Researcher: The target is PaREP2b from Pyrobaculum, with this sequence: MSVIDPRDKHRFGEDATSLIYSHASATAKKHGVELVVESDYLRINGFEARRRDGVIEVDGITAEIDDEQWEAFITLALNHFVNTQQPPRGEALRQILFAIGATPRE

The starting nanobody is: QVQLVESGGGVVQPGRSLRLSCAASGFDDDYYSMGWYRQAPGKQRELVASIFGSGGKTNYADSVKGRFTISRDNSKNTMYLQMNSLKPEDTAVYYCAKYIFGFSVPFKYYWGQGTQVTVSS

Modeller: Every structure and outcome here is a computed prediction, with no measurement behind it.

Researcher: Numbering each chain sequentially, the first round is Tyr109→Trp in the binder's CDR3. What happens?

Modeller: The starting design has no reliable pose, so the tyrosine's contacts are unknown. The variant ranks about level and is not kept. It cannot be placed reliably either.

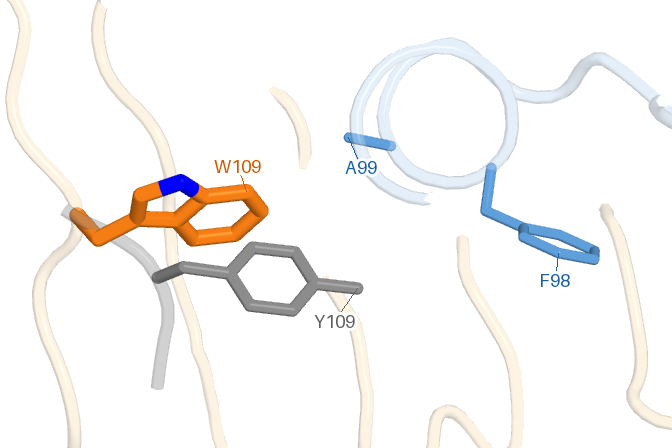
Tyr109→Trp, with the old side chain gray, the new one orange, and target Phe98 and Ala99 blue. These views use one predicted model apiece and draw its polar contacts as dashes; the text follows the consensus of the predictions, so the two can differ.

Researcher: What about Tyr99→Trp, also in CDR3?

Modeller: This tyrosine's contacts are likewise unknown. The variant ranks higher and becomes the running best. A pose emerges with the tryptophan against target Ala99, suggesting that the larger ring supplies useful nonpolar surface.

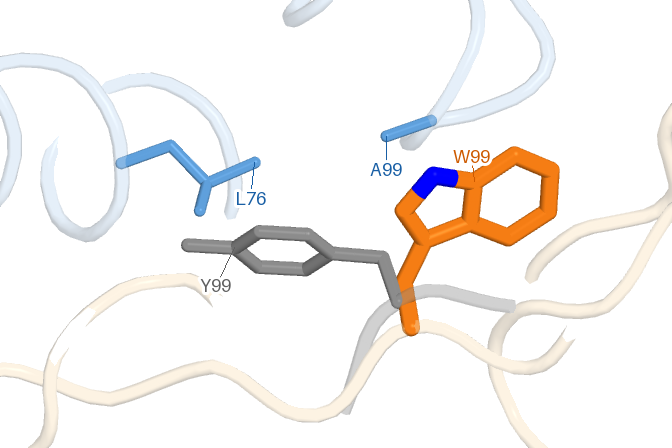
Tyr99→Trp with target Leu76 and Ala99.

Researcher: And Asp29→Tyr in CDR1?

Modeller: The aspartate has no consistent target contact. The substitution scores below the running best, and the pose becomes uncertain. The contacts do not explain why.

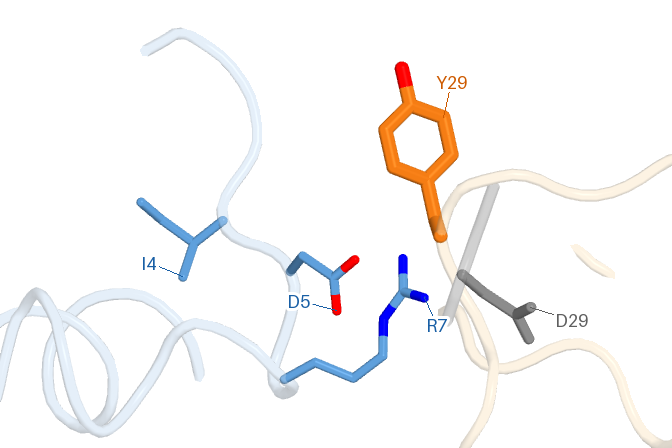
Asp29→Tyr with target Ile4, Asp5 and Arg7.

Researcher: How does Phe101→Tyr in CDR3 fare?

Modeller: The phenylalanine rests against target Phe12, Ala72 and Leu76. Tyrosine ranks lower, with no dependable pose. This nonpolar patch probably accommodates a hydroxyl poorly.

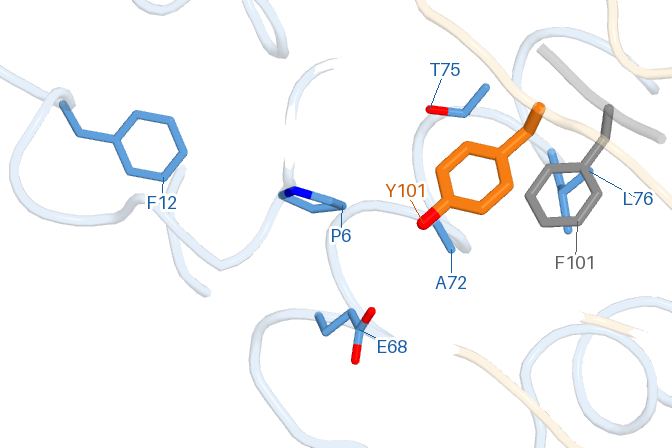
Phe101→Tyr with target Phe12, Ala72 and Leu76.

Researcher: Suppose Gly26→Met and Ser33→Tyr in CDR1 come with Phe103→Leu in CDR3?

Modeller: The glycine has no steady partner, the serine hydrogen-bonds to the backbone of target Ala99, and the phenylalanine contacts target Ile20, His23, Ala24, Thr27, Thr75 and Leu78. Together they rank lower. The pose is unresolved, and no single substitution can be blamed.

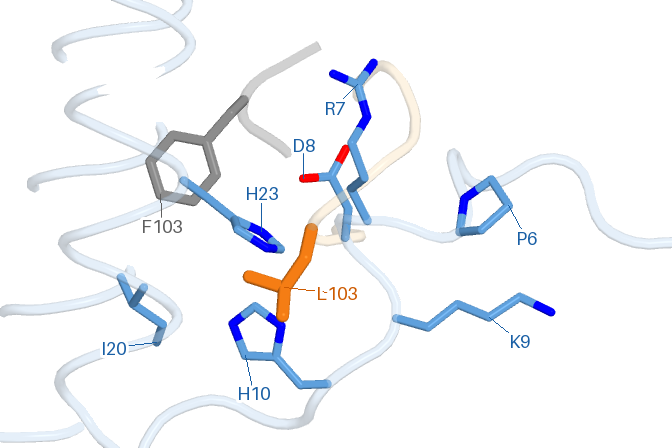
Phe103→Leu with target His10, Ile20 and His23, the variant overlaid on the earlier design's pose.

Researcher: What does Asp28→Met in CDR1 do?

Modeller: The aspartate grazes target Lys9. The ranking hardly moves, so the running best stands. Methionine finds no lasting contact, and the pose shifts, separating binder Asn59 from target Phe98 and breaking binder Val105's backbone hydrogen bond to target Asn79.

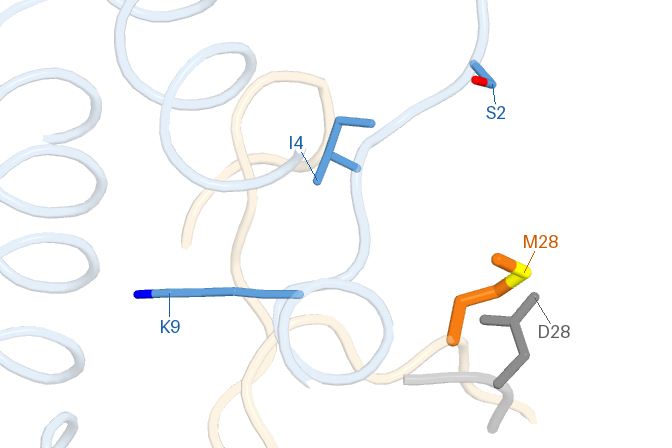
Asp28→Met with target Ser2, Ile4 and Lys9.

Researcher: And Ser54→His in CDR2?

Modeller: The serine hydrogen-bonds to target Glu68 through both backbone and side chain. Histidine scores below it and leaves the placement uncertain. Its ring may be too bulky for that close approach.

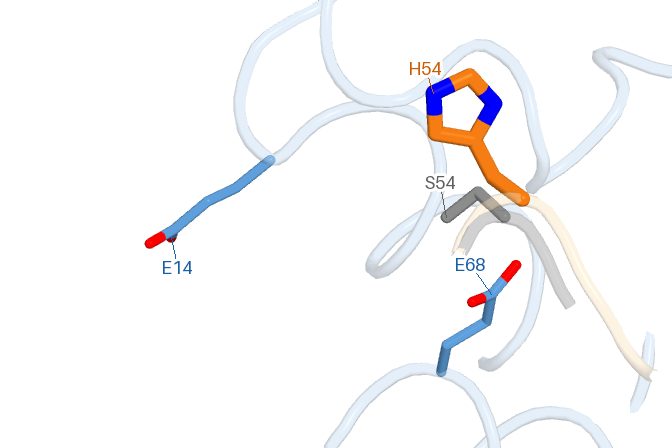
Ser54→His with target Glu14 and Glu68.

Researcher: What about Ser33→Thr?

Modeller: The serine bonds to target Ala99's backbone. This round ranks lower, without a trustworthy pose. Threonine keeps a hydroxyl, so its extra methyl may crowd a tight space.

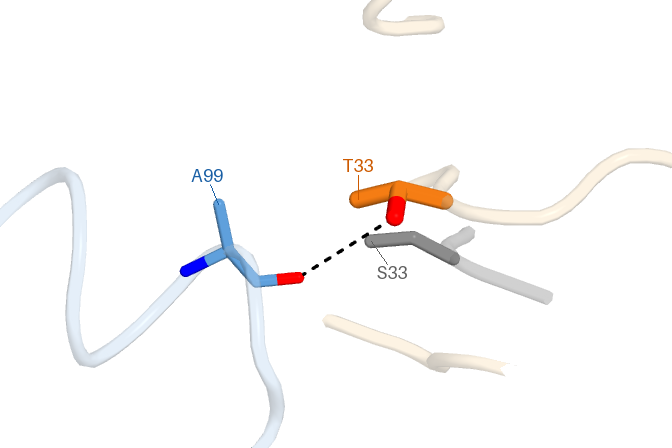
Ser33→Thr with target Ala99.

Researcher: How about Phe107→Leu in CDR3?

Modeller: The phenylalanine lies against target Leu76 and Ala99, and its backbone bonds to target Asn79. Leucine ranks higher and is carried forward. It keeps both nonpolar contacts but loses that bond. In the shifted pose, binder Phe101 reaches target Thr75, while binder Ser33 and Ser50 lose their bonds to the target backbone. The smaller side chain may let the loop settle better.

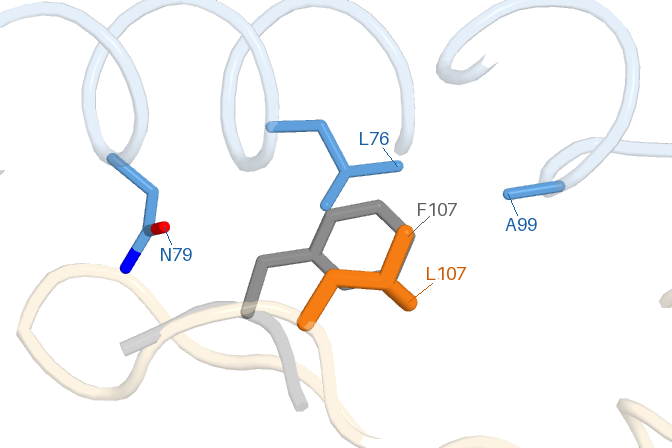
Phe107→Leu with target Leu76, Asn79 and Ala99.

Researcher: What comes of Tyr31→Asn and Tyr32→Asn in CDR1, plus Tyr109→Ile?

Modeller: Binder Tyr31 has no steady contact, Tyr32 brushes target His10 and Phe12, and binder Tyr109 skims target Ala99. The combination scores above the running best and replaces it. The new Asn31 meets target Phe12, Asn32 has no regular partner, and Ile109 grazes target Gln95. Binder Asp28 gains a backbone bond to target Lys9, binder Asp30 reaches target Arg11, and binder Ser33 recovers its bond. Shedding bulky rings may bring CDR1 closer, though credit belongs to the set.

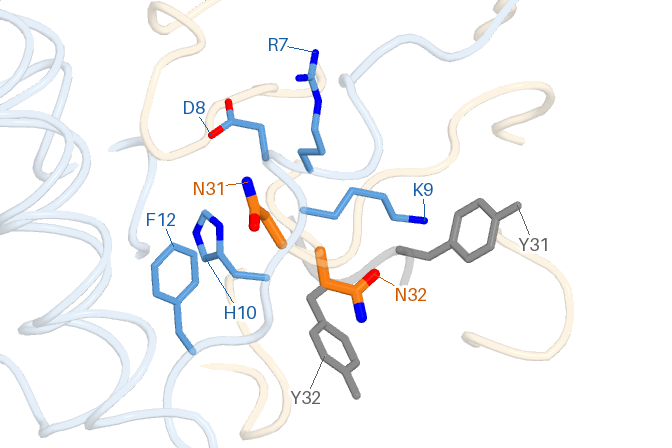
Tyr31→Asn and Tyr32→Asn with target Lys9, His10 and Phe12.

Researcher: And Thr58→His in CDR2?

Modeller: The threonine only brushes target Gly101. The two designs rank about equally, so threonine stays. Histidine is just as peripheral, although hydrogen bonds from binder Ser54 to target Glu68 and binder Asn59 to target Thr103 disappear.

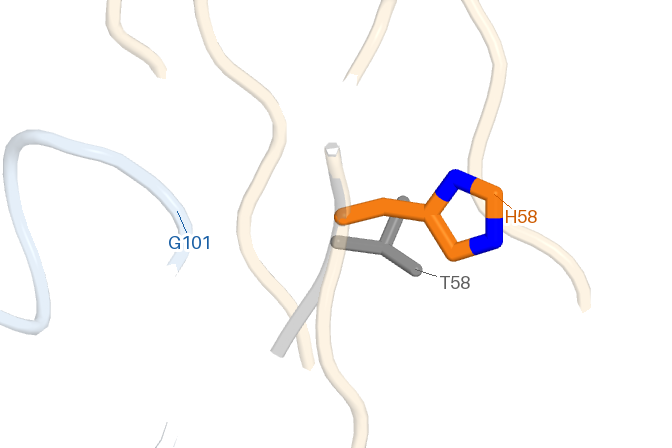
Thr58→His with target Gly101.

Researcher: What does Phe101→Asp do?

Modeller: The ring still sits against target Phe12, Ala72 and Leu76. Aspartate ranks far lower, and no reliable pose remains. A charge probably suits this greasy patch even less than tyrosine's hydroxyl does.

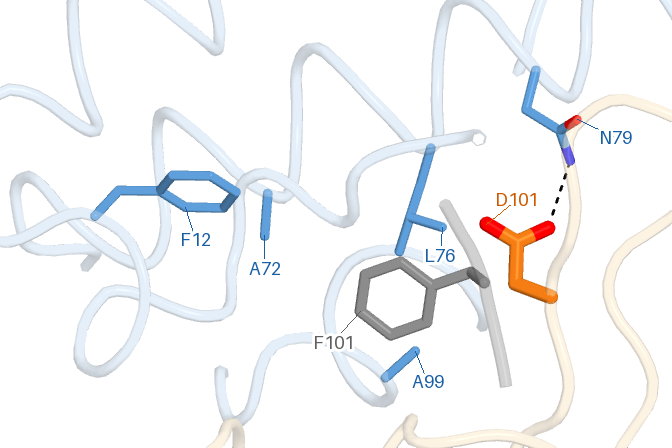
Phe101→Asp with target Phe12, Ala72 and Leu76.

Researcher: How about Asp28→Arg, with Ser50→Ala and Ser54→Gly in CDR2?

Modeller: The aspartate touches and hydrogen-bonds to target Ser2, and its backbone bonds to target Lys9. The serines bond to target Phe98's backbone and target Glu68, respectively. The set scores below the running best. Those bonds vanish, and arginine sits near the similarly positive target Lys9. These costs plausibly outweigh gains such as a salt bridge from binder Lys57 to target Asp66, but their shares cannot be separated.

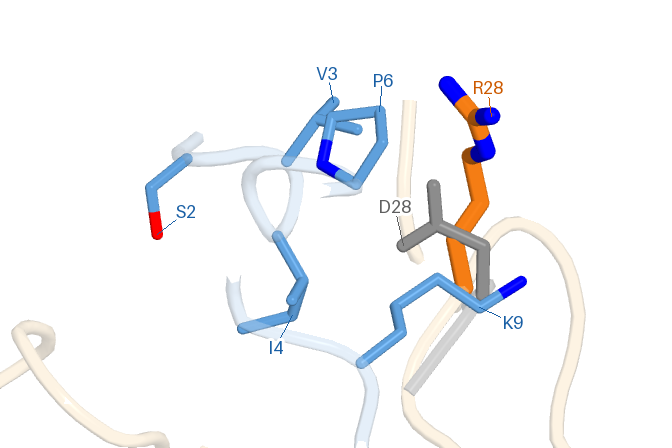
Asp28→Arg with target Ser2 and Lys9.

Researcher: And Gly53→Arg in CDR2?

Modeller: The glycine lightly touches target Glu68. Arginine ranks lower. Despite its opposite charge, it also only grazes that glutamate, while CDR1 loses contacts with target Ser2, Lys9 and Arg11. The added bulk may disturb the neighbouring loop.

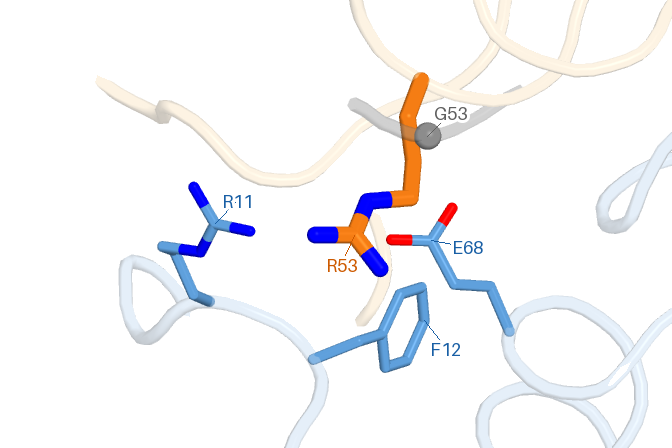
Gly53→Arg with target Arg11, Phe12 and Glu68.

Researcher: What happens with Asp30→Glu in CDR1?

Modeller: The aspartate leans on target Arg11. This round is roughly a tie, and the running best holds. Glutamate keeps both the contact and the charge, which may explain it, though binder Lys57 gains a salt bridge to target Asp66.

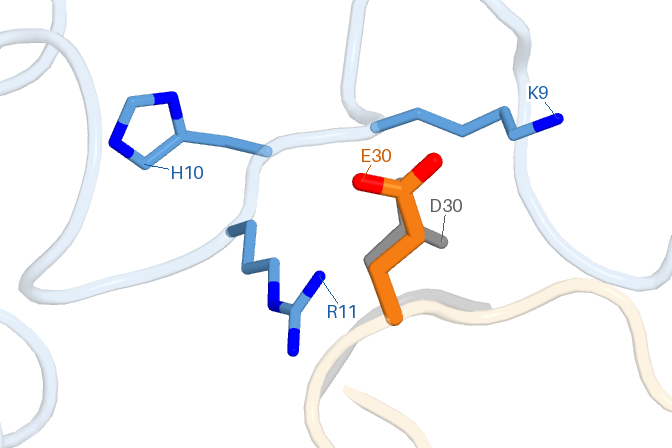
Asp30→Glu with target Lys9, His10 and Arg11.

Researcher: And Asp30→Tyr?

Modeller: Starting from the same contact with target Arg11, the ranking is again essentially unchanged, and aspartate stays. Tyrosine spreads across target Lys9, His10 and Arg11, but binder Val105 loses target Asp8. Negative charge seems dispensable here.

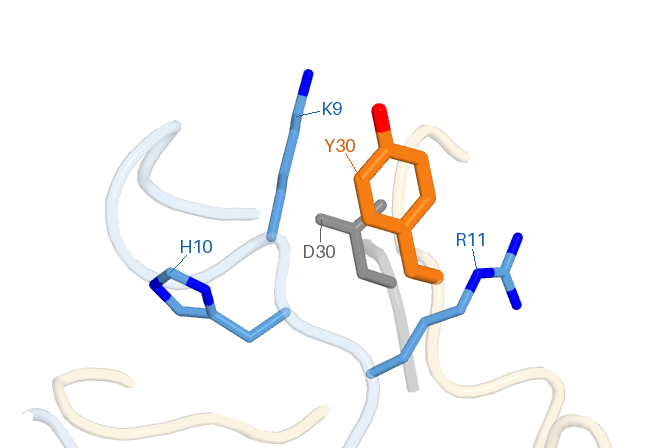
Asp30→Tyr with target Lys9, His10 and Arg11.

Researcher: What about Ser33→Ala together with Phe103→Leu?

Modeller: The serine bonds to target Ala99's backbone. The phenylalanine contacts target His10, Ile20, His23, Ala24 and Thr75, with a backbone bond to target Asn79. The pair ranks higher and becomes the running best.

Alanine only brushes target Ala99. Leucine retains target His10, His23 and Asn79 and adds a backbone-to-backbone bond with target Asp8. Binder Tyr37 and Ser104 gain hydrogen bonds to target Gln95 and His23, respectively, although binder Phe52 loses target Phe12 and binder Ser54 loses its side-chain bond. Smaller residues may allow a closer fit, but neither is tested alone. The same leucine appears in an earlier, lower-ranking set, so its company evidently matters.

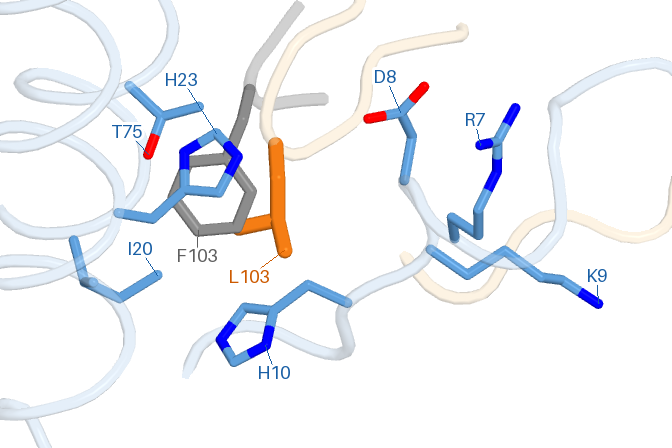
Phe103→Leu with target Asp8, His10 and His23.

Researcher: How do Asp28→Glu, Leu103→Tyr and Val105→Ile fare together?

Modeller: The aspartate holds target Ser2 and Lys9, and the leucine meets target Asp8, His10, His23 and Asn79. The valine, in CDR3, touches target Asp8 and bonds through its backbone to target Asn79. The variant scores far below the running best. Glutamate has no stable partner, and tyrosine lies against target Ile20 and His23. Both CDR3 positions keep target Asn79 but lose target Asp8, and the bonds from binder Tyr37 and Ser104 go too. Each side chain grows, so crowding is plausible, though its source is unclear.

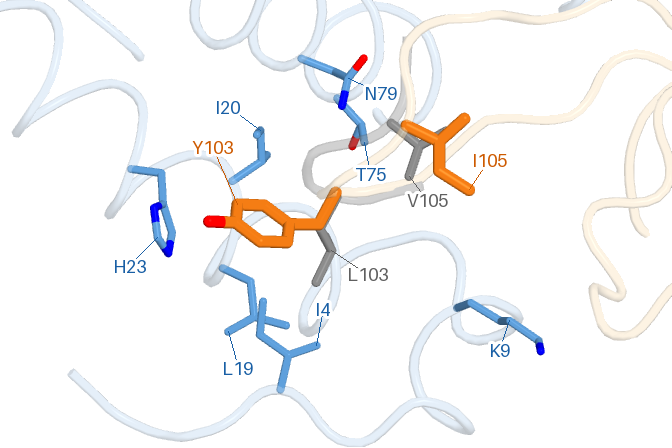
Leu103→Tyr and Val105→Ile with target Ile20, His23 and Asn79.

Researcher: And Trp99→Leu with Gly102→His in CDR3?

Modeller: The tryptophan covers target Phe98 and Ala99, and the glycine's backbone bonds to target Asn79. This pair ranks far lower. The pose shifts, leucine scarcely reaches target Ala99, and histidine makes no steady contact. Lost ring surface, a crowded turn, or both could be responsible.

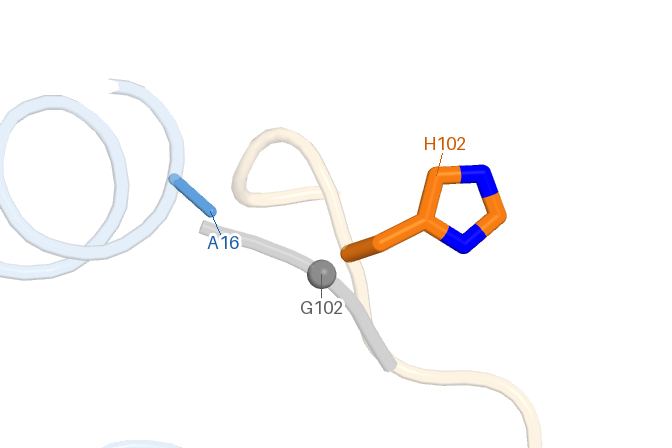
Gly102→His with target Ala16, the old binder overlaid on the new pose.

Researcher: Which design is best overall?

Modeller: The one carrying Tyr31→Asn, Tyr32→Asn, Ser33→Ala, Tyr99→Trp, Phe103→Leu, Phe107→Leu and Tyr109→Ile. It ranks far above the start, with moderate confidence in its predicted interface.

Its sequence is: QVQLVESGGGVVQPGRSLRLSCAASGFDDDNNAMGWYRQAPGKQRELVASIFGSGGKTNYADSVKGRFTISRDNSKNTMYLQMNSLKPEDTAVYYCAKWIFGLSVPLKIYWGQGTQVTVSS

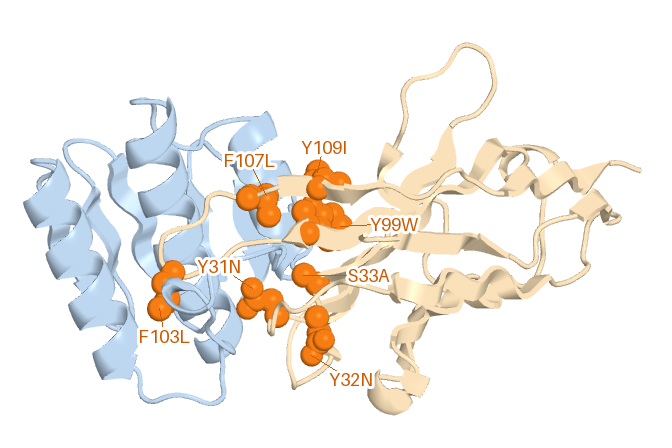
The final complex, with the target pale blue, the binder pale orange, and side chains that differ from the start as orange spheres.

Researcher: What does this target want from a binder?

Modeller: The predictions favor a nonpolar CDR3 core. That means a large ring at binder position 99 against target Phe98 and Ala99, phenylalanine at 101 against target Phe12, Ala72 and Leu76, and leucine at 107 against target Leu76, Gln95, Ile96 and Ala99. The backbones of binder Gly102, Leu103 and Val105 anchor that loop to target Asn79.

Around this core, they favor short polar side chains: binder Asp28 at target Ser2 and Lys9, binder Ser50 at target Phe98's backbone, and binder Ser54 at target Glu68. Binder Phe52 adds a broad aromatic contact, while binder position 30 tolerates variety.

They disfavor a hydroxyl or negative charge at binder position 101 and extra bulk at 33, 53 or 54. Positive charge at 28 and larger residues at 102, 103 and 105 also look worth avoiding, though that evidence comes only from combined substitutions.